A binder for this site on ADP-ribose 1''-phosphate phosphatase from Penicillium has to match a mixed surface. Arginines and lysines lie among exposed hydrophobic side chains and polar loops, so covering the oily patches risks taking water away from groups that then need new partners.

Target sequence: MQAPTFRPVSVQVAEPNPHHPTPTWITELPGNLFDAPEGSALIHACNTQGSWGGGIARAFKERYPAAYQVYRSHCLQFLRARKPHEISDMYTHVNSASILPLGTALIIPPQPADSRRSQKKHWIICLFTSAGYGRRVDRPEQIINHTYAALRDLREKLTDLRLDGTEPSPTALFSCQFNSGLFGVPWPDTRRVLDHSGLHVTVIYPPGDDEETA

The starting minibinder has 74 residues and meets the target with two helices: MTEEEKEAIREKIRANYAAFQKLEADMREENEEEVAGMGEGERAESKAFDEEFMSVLSEYINDIYEYQMEKVDE

Predicted structure:
Amino acid sequence: MQAPTFRPVSVQVAEPNPHHPTPTWITELPGNLFDAPEGSALIHACNTQGSWGGGIARAFKERYPAAYQVYRSHCLQFLRARKPHEISDMYTHVNSASILPLGTALIIPPQPADSRRSQKKHWIICLFTSAGYGRRVDRPEQIINHTYAALRDLREKLTDLRLDGTEPSPTALFSCQFNSGLFGVPWPDTRRVLDHSGLHVTVIYPPGDDEETA
Amino acid sequence: MTEEEKEAIREKIRANYAAFQKLEADMREENEEEVAGMGEGERAESKAFDEEFMSVLSEYINDIYEYQMEKVDE
Repeated sequence: MQAPTFRPVSVQVAEPNPHHPTPTWITELPGNLFDAPEGSALIHACNTQGSWGGGIARAFKERYPAAYQVYRSHCLQFLRARKPHEISDMYTHVNSASILPLGTALIIPPQPADSRRSQKKHWIICLFTSAGYGRRVDRPEQIINHTYAALRDLREKLTDLRLDGTEPSPTALFSCQFNSGLFGVPWPDTRRVLDHSGLHVTVIYPPGDDEETA
Repeated sequence: MTEEEKEAIREKIRANYAAFQKLEADMREENEEEVAGMGEGERAESKAFDEEFMSVLSEYINDIYEYQMEKVDE
């Protein structure tokens, strides 16, 4: 497998406390997210239907087609793994969280084909914050709730990965202003969730955006 | 459980199944809208994945319905 390159890095986290927020560990900078340093993880929000067709997700698909295949396969396999008795009580409304991987995070290691194309190893992290896309994007309140859950799941998975010593882990976390594009959630609302996650994240926004001081 | 109570539950199961079927239809429409903006090769690949995903989802929805209906008859 890939060579282990475990080290104590900025992805180590403190215990989150939603009522007593952790000190600000979020840095916001203008730039190009895809220029993040070697070994970094790039975080974006994803639907659960296997589509990276619009917004920044299209750029992820174009740059990391092998990681895209991992994401698609994950969405499909999650659906195949669910058993009818696990959702037998879901009789009045379709509950996307019971069928789909909402409120979870997927950590995709650098894919060899993608790394050869870009000349750089990037981890891709998918936060599943909306069941659908386009006209079927979830309501902002639901997206925020799933963002809390997905970031908690991410923190747990990153902790497990770091403690496993025999596997490499991301050296730093970078993100776009996720949820604020086609998912339509104002960035300050997602930033507030991110502030309480206990994660050190550098958020990259397009040049000419002067909201970075928040 | 009385037959009247069982039939009330069956009505809820049918309503839930119809809601899942509407979800399927909405997802298929969204998938078609997305692929309309793609190049020919990308479109074919995306449609193949979408068909497999929807097939698995449809089977799962049917399995839920059958499970729930069997449970009512216990």

Nothing here is measured: the structures are predictions, and changes in binding come from a computational model's assessment of them. Each variant is compared with the template, the best design up to that point. Mutations always refer to the binder.

## Position 34, methionine

Mutating glutamate 34 to methionine in helix 1 is predicted to be neutral. The glutamate hydrogen-bonds to target Ser51 and Tyr133. Methionine gives up those bonds but stays against Tyr133 and adds contact with target Gly53, so packing may make up for the loss. The template is unchanged.

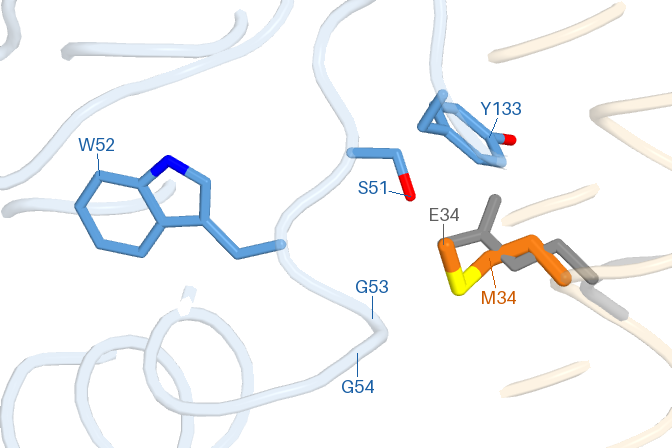
Glutamate 34 (gray) to methionine (orange), with target residues including Ser51, Gly53 and Tyr133 in blue. In every panel, a dashed line is a polar contact in that particular model; the discussion ignores those that don't recur across predictions.

## Position 45

With glutamate 45 to arginine in helix 2, the binder is predicted to bind more weakly. Glutamate forms a salt bridge with target Arg72 and a hydrogen bond with target Gln69, whereas arginine finds no lasting partner. Placing one positive charge beside another probably adds to the cost, and the mutation is dropped.

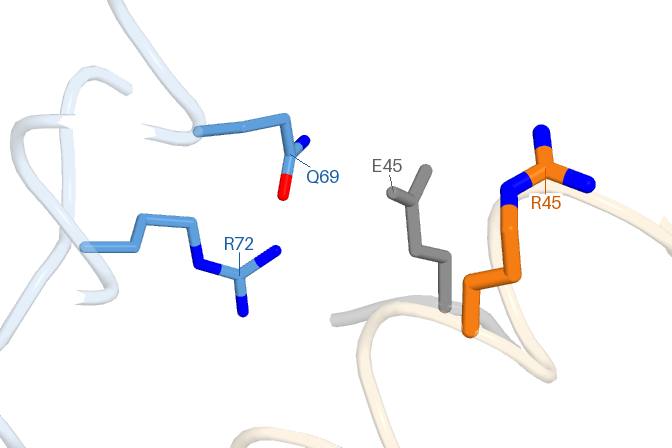
Glutamate 45 to arginine, near target Gln69 and Arg72.

## Position 42

Changing glutamate 42 to valine, also in helix 2, is predicted to be deleterious. The salt bridge to target Lys61 disappears, and the short, nonpolar valine puts nothing in its place. This basic stretch of the target appears to prefer an acidic neighbor, so glutamate stays.

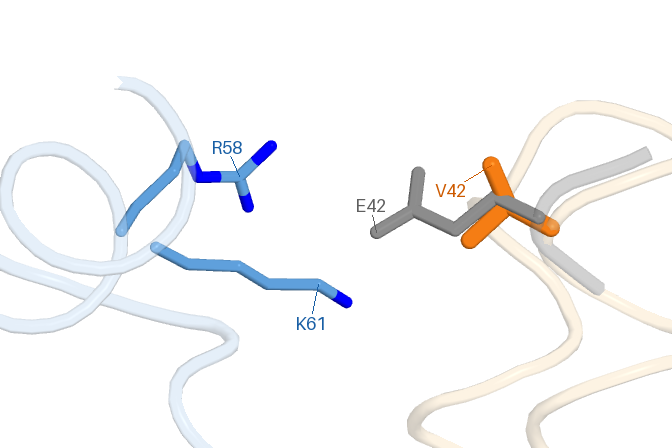
Glutamate 42 to valine, with target Arg58 and Lys61.

## Position 30

Glutamate 30 to leucine in helix 1 leaves predicted binding about the same. Both side chains rest against target Tyr133 and Arg136, and the leucine's backbone adds a hydrogen bond to that tyrosine. The negative charge seems dispensable here, but the variant does not replace the template.

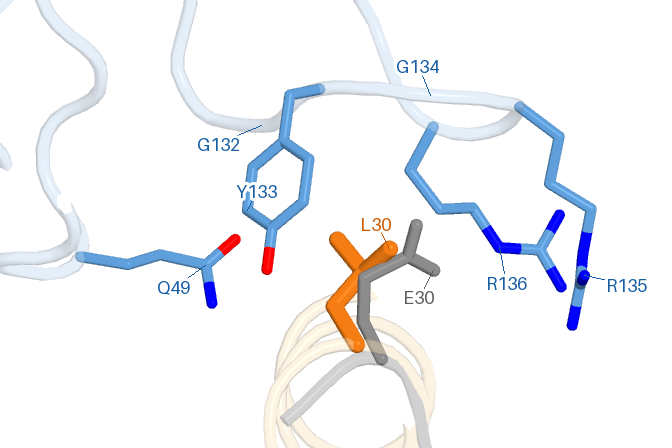
Glutamate 30 to leucine, beside the target loop from Gly132 to Arg136.

## Positions 16 and 71

The variant combining asparagine 16 to phenylalanine in helix 1 with lysine 71 to glutamate in helix 2 is predicted to bind more weakly. Asparagine only grazes the target loop from Tyr91 to Val94. The new ring settles on Val94, but binder Phe20 loses that same contact, and binder Glu34 loses its hydrogen bond to target Tyr133. Neither residue at position 71 engages the target consistently. The two rings may compete for one valine, although the mutations' effects cannot be separated. Neither is kept.

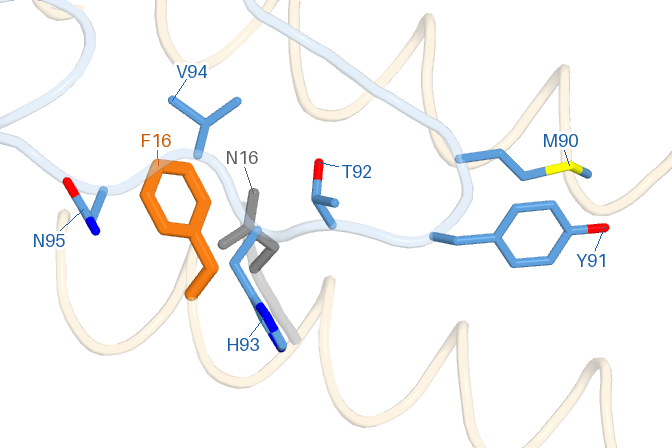
Asparagine 16 to phenylalanine, along the target loop from Met90 to Asn95.

## Positions 20 and 30

Together, phenylalanine 20 to tryptophan and glutamate 30 to proline, both in helix 1, are predicted to be strongly deleterious. In the template, Phe20 covers target Val94 and Ile99, and Glu30 lies against target Tyr133 and Arg136. The variant cannot be placed reliably on the target and is set aside. Tryptophan may be too bulky, and proline, which lacks a backbone amide hydrogen, may disrupt the helix.

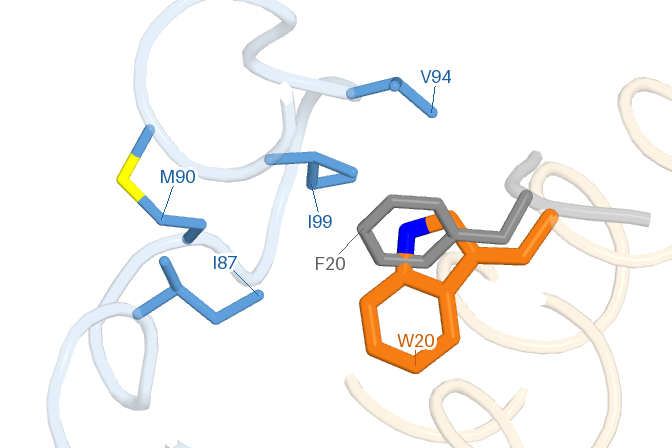
Phenylalanine 20 to tryptophan, overlaid on the template's pose near target Val94 and Ile99.

## Positions 26 and 45

Pairing aspartate 26 to glutamate in helix 1 with glutamate 45 to arginine gives a variant predicted to bind far more weakly. The template's Asp26 touches target Arg136, and its Glu45 pairs with target Arg72, but the variant's placement is too uncertain to assign contacts. The arginine is already unfavorable alone. The longer acid at 26 may compound the damage, though it is not tested by itself. The template stands.

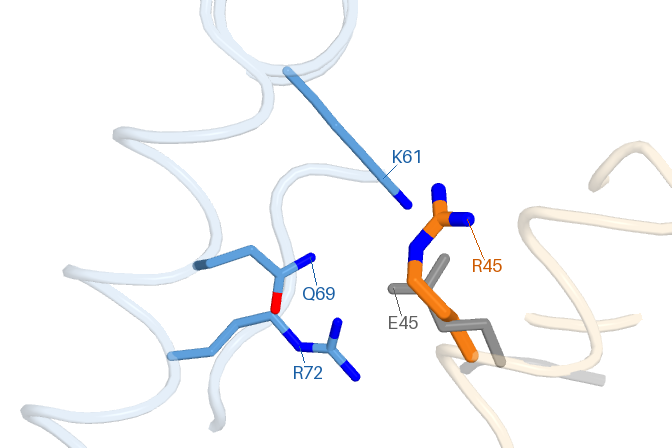
Glutamate 45 to arginine, superimposed on the template's pose with target Lys61, Gln69 and Arg72.

## Position 33

Shortening glutamate 33 to aspartate in helix 1 is predicted to be neutral. A glancing contact with target Arg135 becomes a salt bridge. Such pairs often yield little, because both charges must shed some water to meet, and that may apply here. Glutamate is retained.

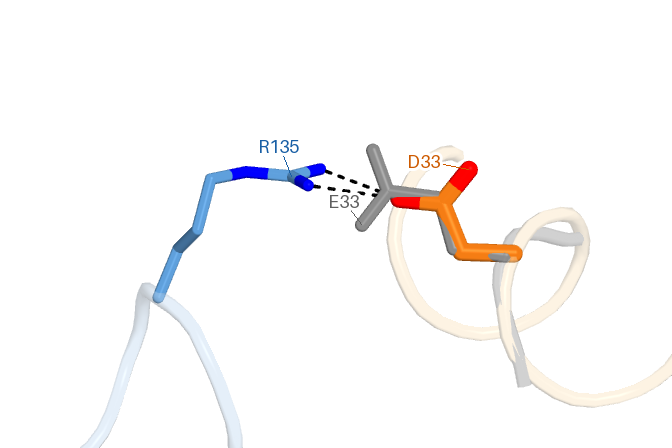
Glutamate 33 to aspartate, next to target Arg135.

## Position 20

With phenylalanine 20 to leucine, the binder is predicted to bind more tightly. Leucine keeps the contact with target Val94 and exchanges target Ile99 for Asn95. Elsewhere, binder Met1 and Ile9 now reach target Met90, and binder Ile64 reaches target Val94. The smaller hydrophobic side chain may let both helices settle closer around this loop. This variant becomes the template.

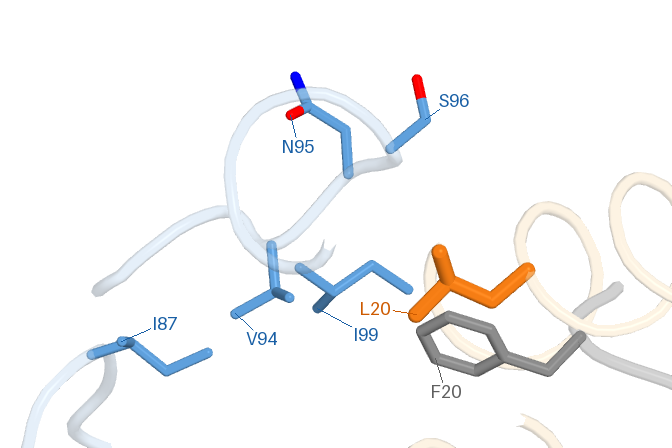
Phenylalanine 20 to leucine, among target Val94, Asn95 and Ile99.

## Positions 16 and 72

Asparagine 16 to isoleucine, combined with valine 72 to glutamate in helix 2, is predicted to be highly deleterious. In the current template, Asn16 hydrogen-bonds to the backbone of target Val94, and Val72 sits against target Met90. No dependable arrangement emerges for the variant. Isoleucine's side chain cannot make that bond, and glutamate brings charge to a hydrophobic contact, so either could be responsible. Both are discarded.

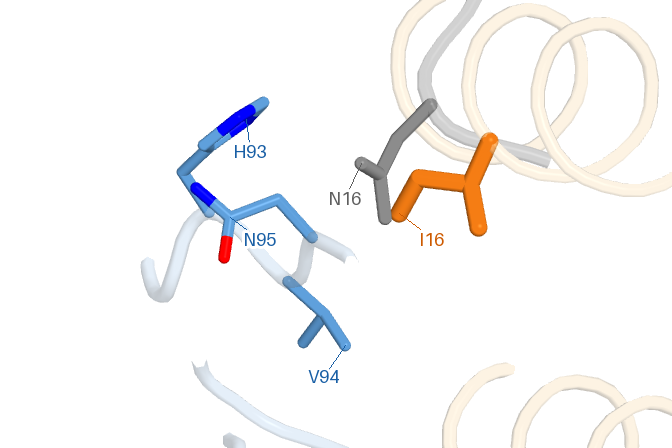
Asparagine 16 to isoleucine, overlaid on the template's pose beside target His93, Val94 and Asn95.

## Position 31

Mutating asparagine 31 to tyrosine in helix 1 is predicted to be beneficial. Asparagine hydrogen-bonds to target Tyr133, while tyrosine bonds to the backbone of target Gln49 and also leans against that residue. The ring plausibly helps by adding packing surface while still offering a polar group. The template now carries Leu20 and Tyr31.

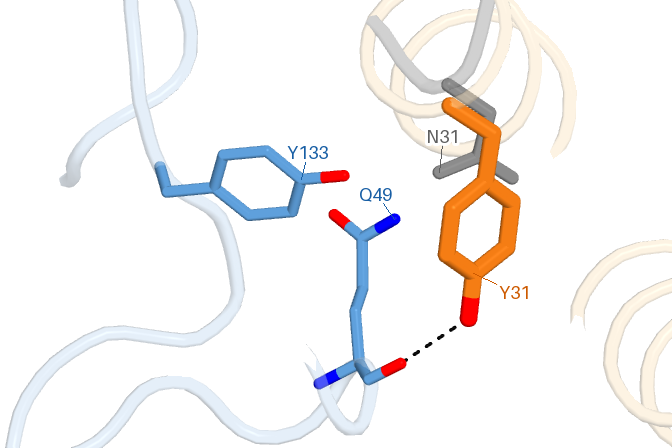
Asparagine 31 to tyrosine, with target Gln49 and Tyr133.

## Position 34, arginine

The glutamate 34 to arginine variant is predicted to bind more weakly. Local contacts do not explain this, since arginine keeps the hydrogen bonds to target Ser51 and Tyr133. However, binder Tyr31 loses its hold on target Gln49, which may outweigh new packing by helix 2 against target Leu76 and Ile87. Glutamate remains in place.

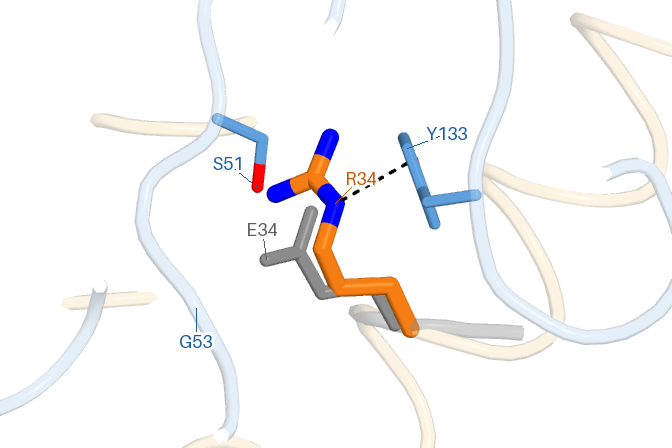
Glutamate 34 to arginine, near target Ser51, Gly53 and Tyr133.

## Positions 30 and 49

A variant with glutamate 30 to glycine in helix 1 and phenylalanine 49 to glutamate in helix 2 is predicted to bind more tightly. The phenylalanine lies against target Gly50 and Arg72. Its replacement stays against Arg72, bonds to it through the binder backbone, and adds a salt bridge to target Lys61 and a hydrogen bond to target Tyr68. An acid appears well suited to these basic and polar neighbors.

Glycine, meanwhile, gives up most contact with the target loop from Tyr133 to Arg136. Binder Glu33 now pairs with target Arg136, binder Glu29 loses its salt bridge to target Arg135, and binder Tyr31 shifts from target Gln49 to Tyr133. The gain cannot be assigned to either mutation alone, and both enter the template.

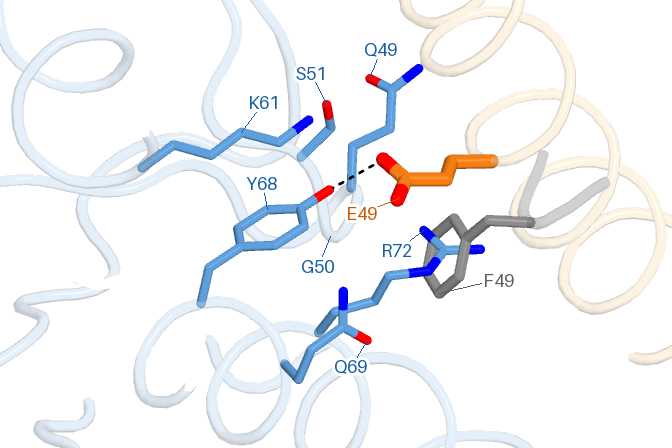
Phenylalanine 49 to glutamate, among target Gly50, Lys61, Tyr68 and Arg72.

## Position 54

Little change in binding is predicted for methionine 54 to glutamine in helix 2. Methionine rests on target Gln49, which glutamine only brushes, and binder Phe53 loses contact with target Cys75. These contacts seem to contribute little. The template keeps methionine.

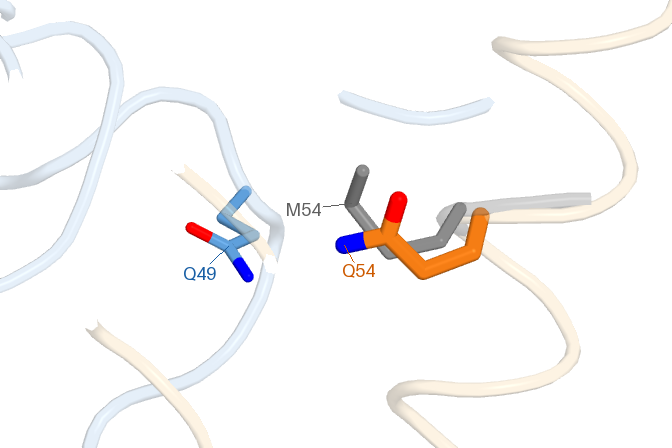
Methionine 54 to glutamine, beside target Gln49.

## Position 49

Reducing glutamate 49 to glycine is predicted to be deleterious. The backbone hydrogen bond to target Arg72 survives, but the side-chain interactions with target Lys61, Tyr68 and Arg72 vanish, and contacts gained elsewhere apparently do not compensate. This supports a role for the glutamate, although glycine may also loosen the helix, and the comparison does not rank glutamate against phenylalanine. The mutation is not kept.

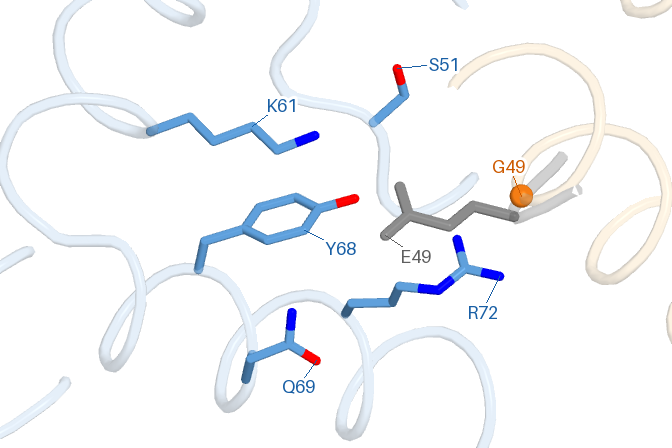
Glutamate 49 to glycine, with target Lys61, Tyr68 and Arg72.

## Position 60

Tyrosine 60 to leucine in helix 2 is predicted to be neutral. Tyrosine contacts target Leu79, Arg82, Ile87 and Ile99 and hydrogen-bonds to the Arg82 backbone. Leucine loses that bond but fits against target Arg82, Pro84 and Ile99, suggesting that hydrophobic bulk is enough here. The template keeps tyrosine.

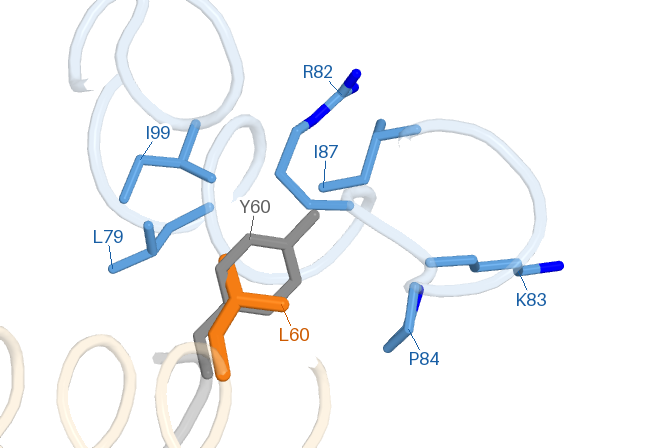
Tyrosine 60 to leucine, among target Leu79, Arg82, Pro84, Ile87 and Ile99.

## What the target wants

The best design carries phenylalanine 20 to leucine, glutamate 30 to glycine, asparagine 31 to tyrosine and phenylalanine 49 to glutamate. It is predicted to bind far more tightly than the start, and its interface is modelled with confidence.

Final sequence: MTEEEKEAIREKIRANYAALQKLEADMREGYEEEVAGMGEGERAESKAEDEEFMSVLSEYINDIYEYQMEKVDE

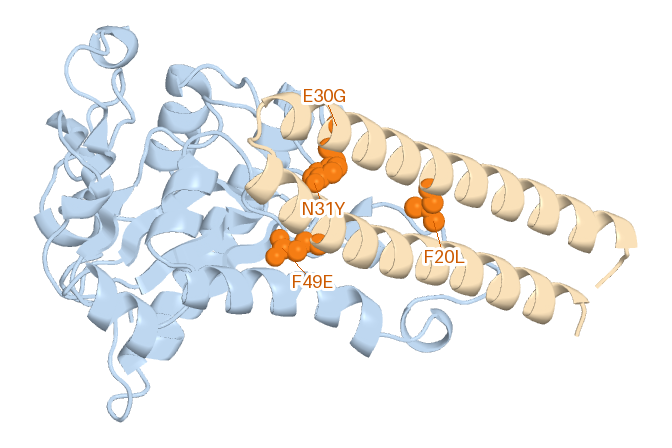
The final complex, with the target in pale blue, the binder in pale orange and side chains that differ from the start as orange spheres.

The predictions favor acids where helix 2 faces the target's basic patch of Arg58, Lys61 and Arg72. Binder Glu42 and Glu49 form salt bridges there in the final model, and glutamate is preferred to arginine at 45. Farther along, binder Phe53, Val56, Leu57 and Ile64 cover a hydrophobic surface including target Leu76, Leu79 and Ile87, though no variant tests them. Either tyrosine or leucine serves at binder position 60.

On helix 1, the predictions favor leucine over phenylalanine at 20, tyrosine over asparagine at 31, and glutamate or methionine over arginine at 34. Binder positions 30, 33 and 54 tolerate some change. Paired mutations suggest, less firmly, keeping the binder's hydrogen-bonding Asn16 and hydrophobic Val72, and avoiding tryptophan at 20 and proline at 30. The most consistent predicted penalty comes from removing or reversing the negative charges that face the basic patch.